# Fitting a nanobody to a helix-turn-helix regulator

How do you get a protein to hold on to a patch of helices and loops where charged, polar and greasy groups all sit side by side? Water already serves the polar groups well, so a binder has to offer a new partner to nearly every one it covers. That was the problem posed by our target, a helix-turn-helix transcriptional regulator from Bacillales.

Here is the target sequence: MKLNEWLLNYRKDSGLTQQEVADKAGMARTTYSSIEQGRRKPSVAKAMRIASLLGFKWTLFFDEKLRDSSHCFEDKKVKT

And here is the starting binder, a nanobody of 116 residues: QVQLVESGGGLVQPRGSLRLSCAASGFTLEGTVNSWYRQAPGKEREMVSTIIDLLGYINYSDSVKGRFTISRDNAKNTVYLHMNSLKPEDTAVYYCNARSAFIDPWGQGTQVTVSS

The two are predicted to dock like this:
């Protein structure tokens, strides 16, 4: 299973542990860990709770193209 | 019309202080995750400080801990970065970000330069 580095980075920027995210998002730590490691996709409800907590678009869990375009460190490559 | 407008950057002497401001319009900062990031020439953008309003959590990068303070004034819909004991290595463009499950606006950035 592929590690969800984008999710790991959002959690690291927040300063939260996996346990803290799990507690606040209403799930077991092992469930959250499996989601972050890419072993399990969250339900839409879990996705929205994690996304609201860490501050990213919940659809990032389900669309690889959106994940690439929604990374929080996008530089200013496209200028008008 | 979701917008963030940064201000307060400038040139400052070492060990000086600055306060950066980030005023939001078109949405309420309360309830979002608010961060300051910075990018120095030739370096990757890095997180400086983050507030998670729903948890009352504040995180600082190790490089700024004890020197910088993030705060938010909900009445003014504005987040601040109070920078003290500034060093030349703090020289960077500082960016404000507010994000939720649905939006992720960024400011244009404000330059902070700490002279030697």
């Amino acid at each position: 299973m592929k590690l969800n580095e984008w999710l790991l980075n959002y959690r690291k920027d927040s300063g939260l542990t996996q346990q803290e995210v799990a507690d606040k998002a209403g799930m077991a730590r092992t469930t959250y860990s499996s989601i972050e490691q890419g072993r399990r996709k969250p339900s839409v409800a879990k996705a929205m709770r994690i996304a609201s907590l860490l501050g990213f678009k919940w659809t990032l869990f389900f669309d690889e193209k959106l994940r690439d375009s929604s990374h929080c460190f996008e530089d200013k490559k496209v200028k008008t | 019309q979701v917008q963030l407008v940064e201000s307060g950057g400038g040139l400052v002497q070492p060990r000086g202080s600055l306060r950066l401001s980030c005023a939001a319009s078109g949405f309420t900062l309360e309830g979002t995750v608010n961060s300051w990031y910075r990018q120095a020439p030739g370096k990757e953008r890095e997180m400086v400080s983050t507030i998670i309003d729903l948890l009352g959590y504040i995180n600082y990068s190790d490089s700024v801990k004890g020197r910088f303070t993030i705060s938010r004034d909900n009445a003014k819909n504005t987040v601040y970065l109070h920078m003290n004991s500034l060093k030349p290595e703090d020289t960077a463009v500082y960016y404000c970000n507010a994000r939720s499950a649905f939006i992720d606006p960024w400011g244009q950035g404000t330059q902070v330069t700490v002279s030697s």

Every structure and binding effect I describe was predicted by computation, and none was measured in an experiment. Residues are numbered sequentially along each chain, without an antibody numbering scheme. A script chose the mutations and made each variant from the best design so far, which I'll call the incumbent.

## 1. Y57G and D104T

Honestly, the Y57G and D104T double mutant looked like a wash in predicted binding. The starting nanobody could not be placed reliably on the target, so we had no earlier contacts to compare. In the variant, Gly57 in CDR2, the second of the binder's three recognition loops, found no lasting partner, and Thr104 in CDR3 only grazed the target's Lys57. Shedding an aromatic ring and a negative charge together bought nothing evident, and the starting design stayed.

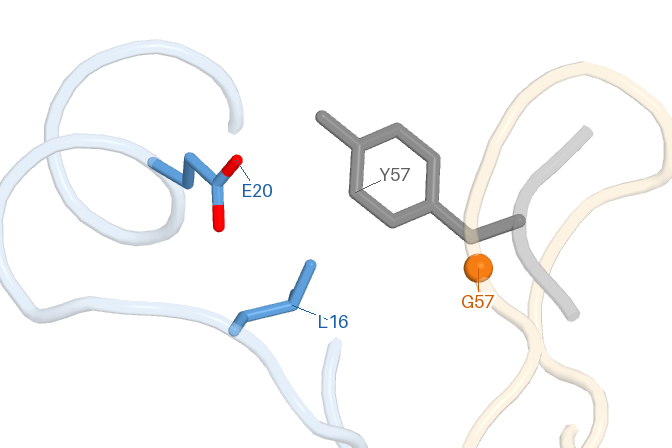
Y57G is shown with target Leu16 and Glu20, the old side chain in gray, the new residue in orange and the target's residues in blue. Dashes in these pictures mark polar contacts in a single prediction; the discussion ignores those that don't recur across predictions.

## 2. Y57K and S100P

For the Y57K and S100P variant, predicted affinity stayed level with the incumbent's. Lysine brought a positive charge into CDR2, and proline restricted the backbone of CDR3. Those were substantial chemical changes, but neither design had a trustworthy binding orientation, so I couldn't tell whether both were harmless or one offset the other. Neither was kept.

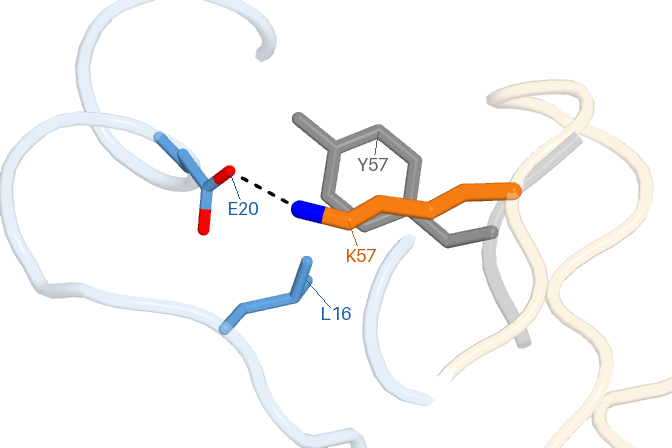
Y57K is shown with target Leu16 and Glu20.

## 3. T50H

The T50H variant was predicted to bind less avidly than the incumbent. In CDR2, a small, branched side chain with a hydroxyl gave way to a bulkier imidazole ring. Perhaps the position had little room to spare, but with no dependable picture of either complex, that was only a guess. The binder kept Thr50.

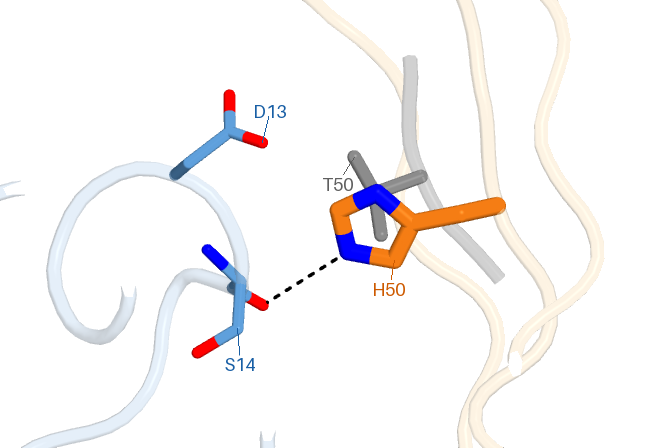
T50H is shown with target Asp13 and Ser14.

## 4. S100Q

The S100Q mutant, frankly, looked like a step backward in the predictions, and it was dropped. Glutamine kept this CDR3 position polar while making it longer and more flexible. Since proline had been tolerated here alongside Y57K, a compact residue may have suited the loop better, though there were no reliable contacts to support that reading.

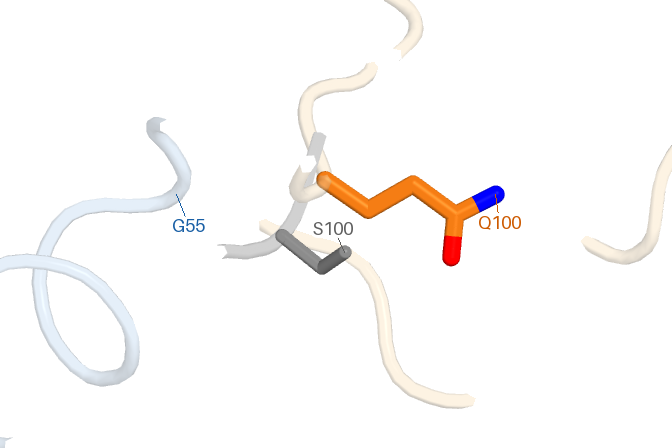
S100Q is shown with target Gly55.

## 5. Y57F

With Y57F, computed affinity held about steady. This mutation removed just the hydroxyl from the CDR2 tyrosine and left its ring in place. The binder's placement remained uncertain, so all I could infer was that the hydroxyl contributed little in this setting. The starting design remained the incumbent.

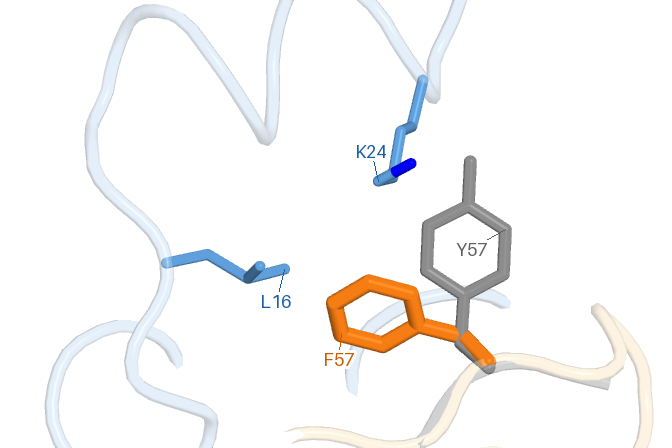
Y57F is shown with target Leu16 and Lys24, with the old binder laid onto the new pose.

## 6. N59Q

The N59Q variant was expected to hold the target less tightly than the incumbent. Glutamine offered the same amide as asparagine, one methylene farther from the CDR2 backbone. Hydrogen bonds are fussy about distance, so reach may have mattered, although neither complex was defined well enough to show it. The binder kept Asn59.

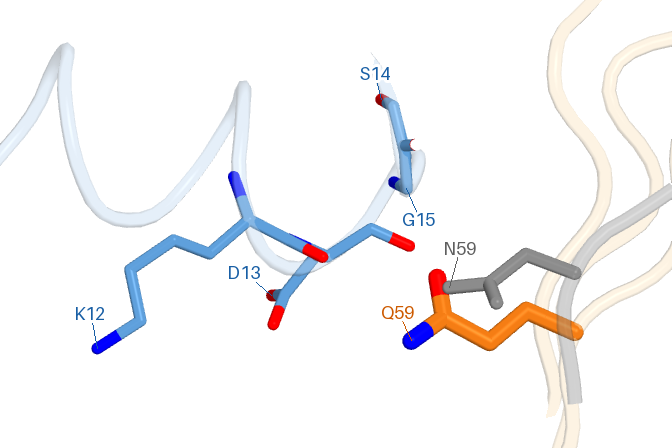
N59Q is shown with target Lys12, Asp13, Ser14 and Gly15.

## 7. T50P and L55D

Honestly, the T50P and L55D mutant looked like a setback for modelled binding. Both mutations fell in CDR2. Proline removed a hydroxyl and a backbone hydrogen-bond donor, while aspartate put a charge where a greasy leucine had been. With two changes at once and no credible pose before or after, I couldn't divide the blame. The pair was discarded.

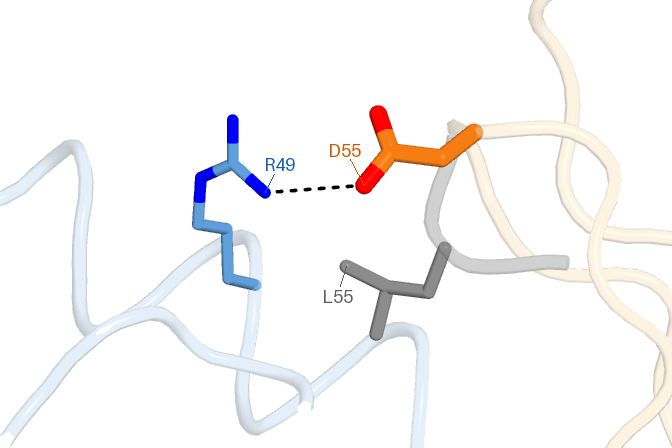
L55D is shown with target Arg49, with the old binder laid onto the new pose.

## 8. T50K

For the T50K variant, predicted affinity fell relative to the incumbent, which therefore stayed. Again there was no settled complex to inspect. But histidine, proline and now a long, charged lysine had each replaced the binder's Thr50 in a losing variant, the proline with a companion mutation. That suggested this part of CDR2 was suited to threonine's particular shape or its hydroxyl.

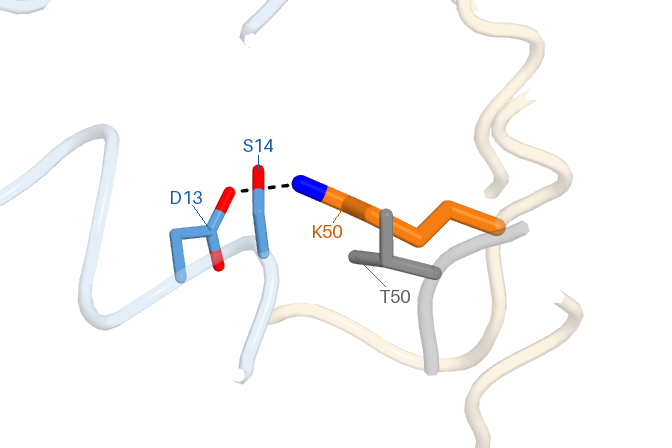
T50K is shown with target Asp13 and Ser14.

## 9. Y57T and A101Q

The Y57T and A101Q variant was predicted to bind more avidly than the incumbent, and it took over. Unlike its parent, it had a pose we could interpret. In CDR3, Gln101 rested against the target's Ala51 and Ser52, while Thr57 in CDR2 made no persistent contact.

It was tempting to credit glutamine, which reaches much farther than alanine. But removing the bulky tyrosine could also have helped the binder settle, and no variant separated the two. Both were carried forward.

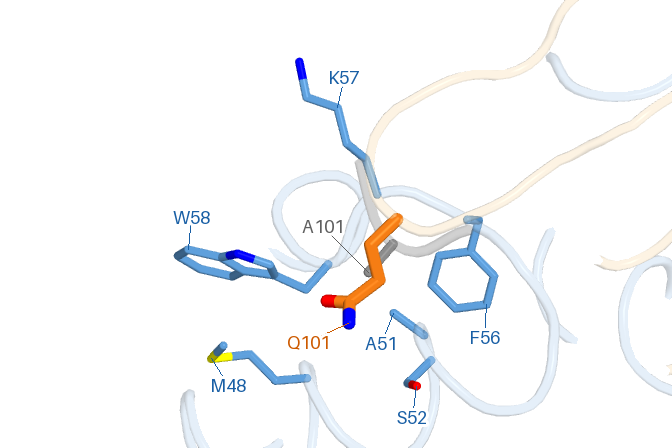
A101Q is shown with target Met48, Ala51, Ser52, Phe56, Lys57 and Trp58.

## 10. Q101D

The Q101D mutant, to be honest, looked like a draw in the predictions. Where glutamine had lain against target Ala51 and Ser52, the shorter, negatively charged aspartate only brushed target Phe56 and Lys57. Losing that packing cost little, which suggested that this CDR3 position did not depend on those particular contacts. With nothing gained, Gln101 stayed.

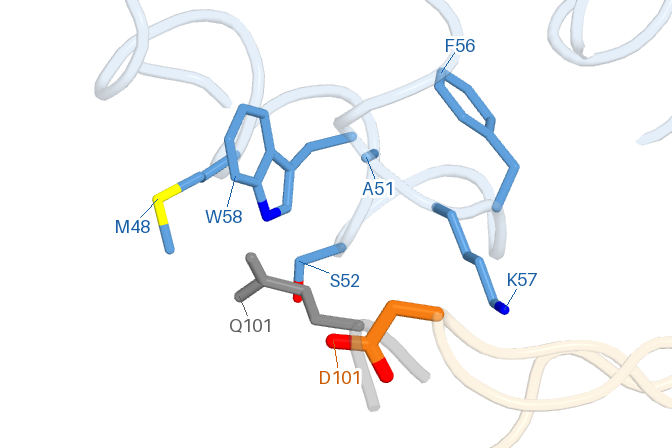
Q101D is shown with target residues including Ala51, Ser52, Phe56 and Lys57.

## 11. D104N

For the D104N variant, computed affinity rose above the incumbent's. This CDR3 residue made only glancing contact with the target's Tyr10 both before and after, so the contacts did not explain the gain. Asparagine is nearly the same shape as aspartate but neutral, and one possibility was that it cost less to shield from water near the interface. Asn104 joined the incumbent.

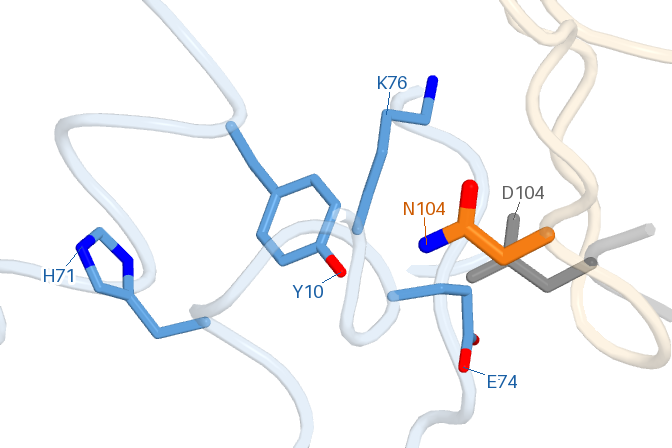
D104N is shown with target Tyr10, His71, Glu74 and Lys76.

## 12. S35R and R99T

The S35R and R99T variant was expected to bind far less avidly than the incumbent. Beforehand, Ser35 in CDR1 had just skimmed the target's Asp13. Arg99 in CDR3 had been much busier, lying against target Tyr10 and Gly55 and hydrogen bonding to target Ser14 and the backbone of target Leu54.

Afterward, the binder no longer had a convincing placement at all. Threonine probably could not span what arginine had, and a large arginine at position 35 may have crowded the interface. Either or both could have done the damage, and neither was kept.

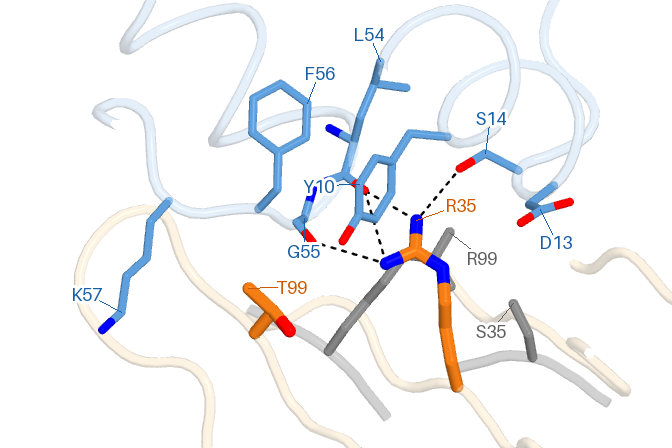
R99T and S35R are shown with target residues including Tyr10, Asp13, Ser14, Leu54 and Gly55.

## 13. L55D

Honestly, the L55D mutant looked like a large improvement in predicted binding, and it became the incumbent. Leu55 in CDR2 had nestled against target Leu16, Lys24 and Leu53. Aspartate exchanged that packing for a salt bridge with Lys24, giving this helix lysine an oppositely charged partner.

The effects spread. The binder's Thr57 gained a hydrogen bond to the same lysine, its Asn59 gained one to the backbone of target Gly15, and its framework Arg45 formed a salt bridge with target Asp13. Meanwhile, binder Leu54 lost its packing against target Ser52. I inferred that the new charge pair helped seat the whole nanobody.

You'll remember that L55D had lost when paired with T50P. The proline may have been responsible, but the rest of the binder had also changed since then.

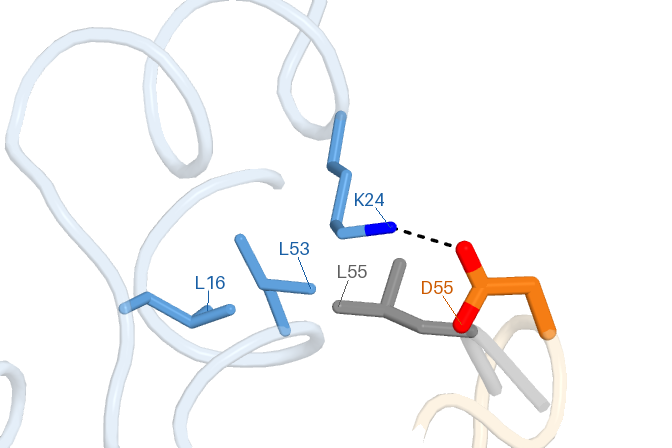
L55D is shown with target Leu16, Lys24 and Leu53.

## 14. R99K

For the R99K variant, predicted affinity fell sharply. Lysine preserved the positive charge in CDR3 and the packing against target Tyr10 and Gly55, but lost the hydrogen bonds to target Ser14 and the backbone of target Leu54. Elsewhere, binder Arg45 lost its salt bridge with target Asp13, and binder Asn59 its bond to the target's Gly15 backbone. New packing of binder Val33 against target Leu54 did not compensate.

So charge alone was apparently insufficient. Arginine's flat guanidinium can donate hydrogen bonds across a wider span than lysine's single amine, and that probably let it tie two stretches of the target together. Arg99 stayed.

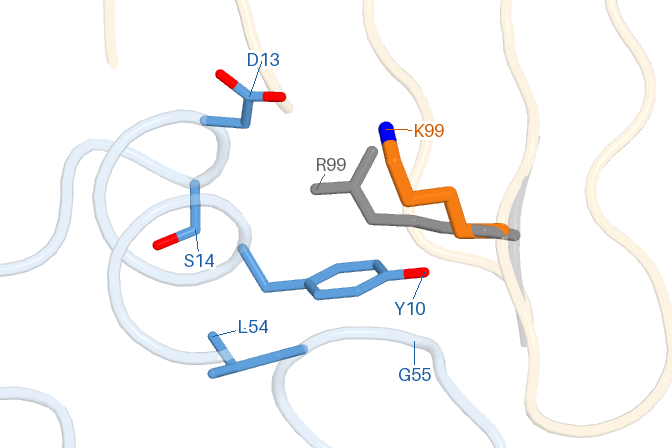
R99K is shown with target Tyr10, Asp13, Ser14, Leu54 and Gly55.

## 15. S35G

The S35G variant was predicted to bind much less avidly than the incumbent. Ser35 in CDR1 had only lightly touched target Asp13, and glycine had no stable contact, which hardly seemed enough to explain the loss.

But look at the neighbors. Binder Tyr37 moved its hydrogen bond from the side chain of target Asp13 to that residue's backbone, and binder Met47 stopped packing against it. Binder Thr50 shifted its bond from the backbone of Asp13 to that of target Ser14, while binder Val33 picked up target Leu54. My reading was that serine helped organize the residues around Asp13, a job glycine could not do and the earlier arginine may have been too big for. Ser35 was retained.

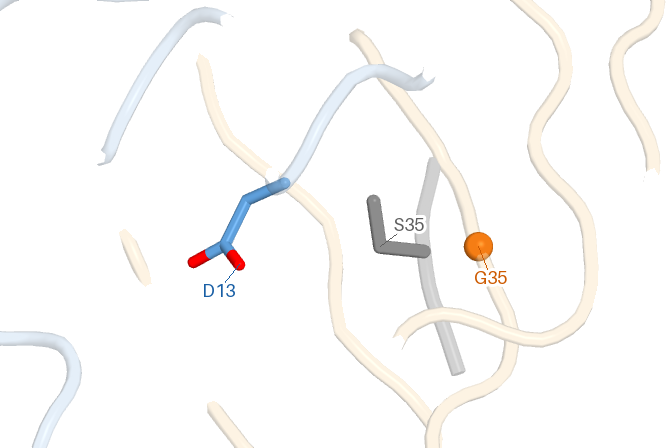
S35G is shown with target Asp13.

## 16. L54F and N59E

Frankly, the L54F and N59E mutant looked like a long step backward in modelled binding. Both mutations sat in CDR2. At binder position 54, phenylalanine leaned on target Leu53 just as leucine had. At position 59, asparagine had rested on target Gly15 and hydrogen bonded to the backbone of Ser14 and Gly15. Glutamate lost those bonds, lay against target Gly15 and Leu16, and brought its negative charge close to target Glu20.

Lost bonds and charge repulsion offered a plausible explanation, and the equally long glutamine had also fared poorly here. Still, the phenylalanine was never tested alone and may have contributed. Neither mutation was kept.

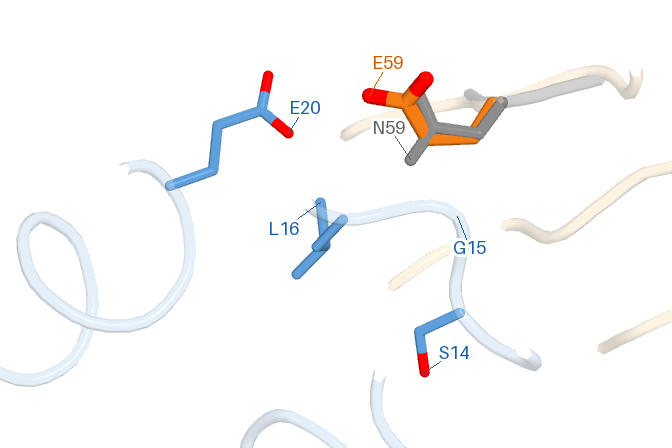
N59E is shown with target Ser14, Gly15, Leu16 and Glu20.

## What the predictions favored

The best design overall was variant 13, which carried L55D, Y57T, A101Q and D104N. It had a confidently modelled interface and was predicted to bind far better than the starting nanobody.

Here is its sequence: QVQLVESGGGLVQPRGSLRLSCAASGFTLEGTVNSWYRQAPGKEREMVSTIIDLDGTINYSDSVKGRFTISRDNAKNTVYLHMNSLKPEDTAVYYCNARSQFINPWGQGTQVTVSS

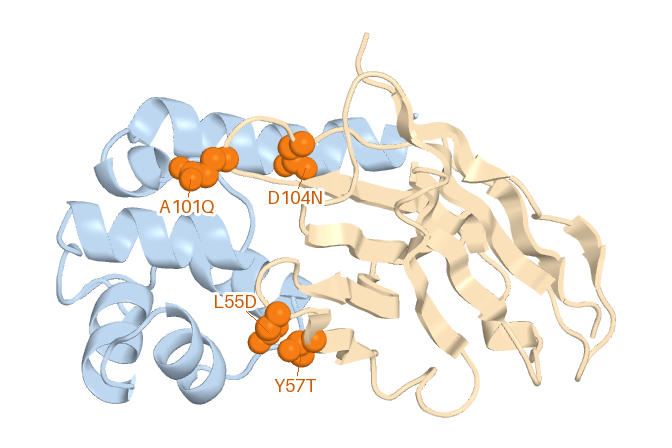
The final complex is shown with the target in pale blue, the binder in pale orange and the side chains that differ from the start as orange spheres.

So what did this target want? Around its Asp13, Ser14 and Gly15, where a helix ran into a loop, the predictions favored precisely placed polar groups. The binder's Thr50 and Asn59 bonded to the backbone there, and its small Ser35 seemed to support the arrangement. Framework residues Tyr37, Arg45 and Met47 met Asp13 with a hydrogen bond, a salt bridge and packing, respectively, although none was tested by mutation. At binder position 99, the preference was for arginine, linking target Ser14 to the backbone of target Leu54.

Opposite the target's Lys24, the predictions favored aspartate at binder position 55, with a hydrogen bond from Thr57 alongside. At position 104, they preferred neutral asparagine to aspartate. Packing completed the interface, with binder Ile52 on target Ser14 and Leu16, binder Leu54 on target Leu53, binder Trp106 on target Lys77, and the apparently more forgiving Gln101 on target Phe56.

The changes to avoid, by these predictions, were bulkier residues at binder position 50, longer ones at 59, glycine at 35, glutamine at 100, and probably an acid near the target's Glu20. Even mild-looking swaps, lysine for Arg99 or glutamine for Asn59, were disfavored, which suggested that a side chain here needed suitable reach and hydrogen-bonding geometry as well as suitable charge.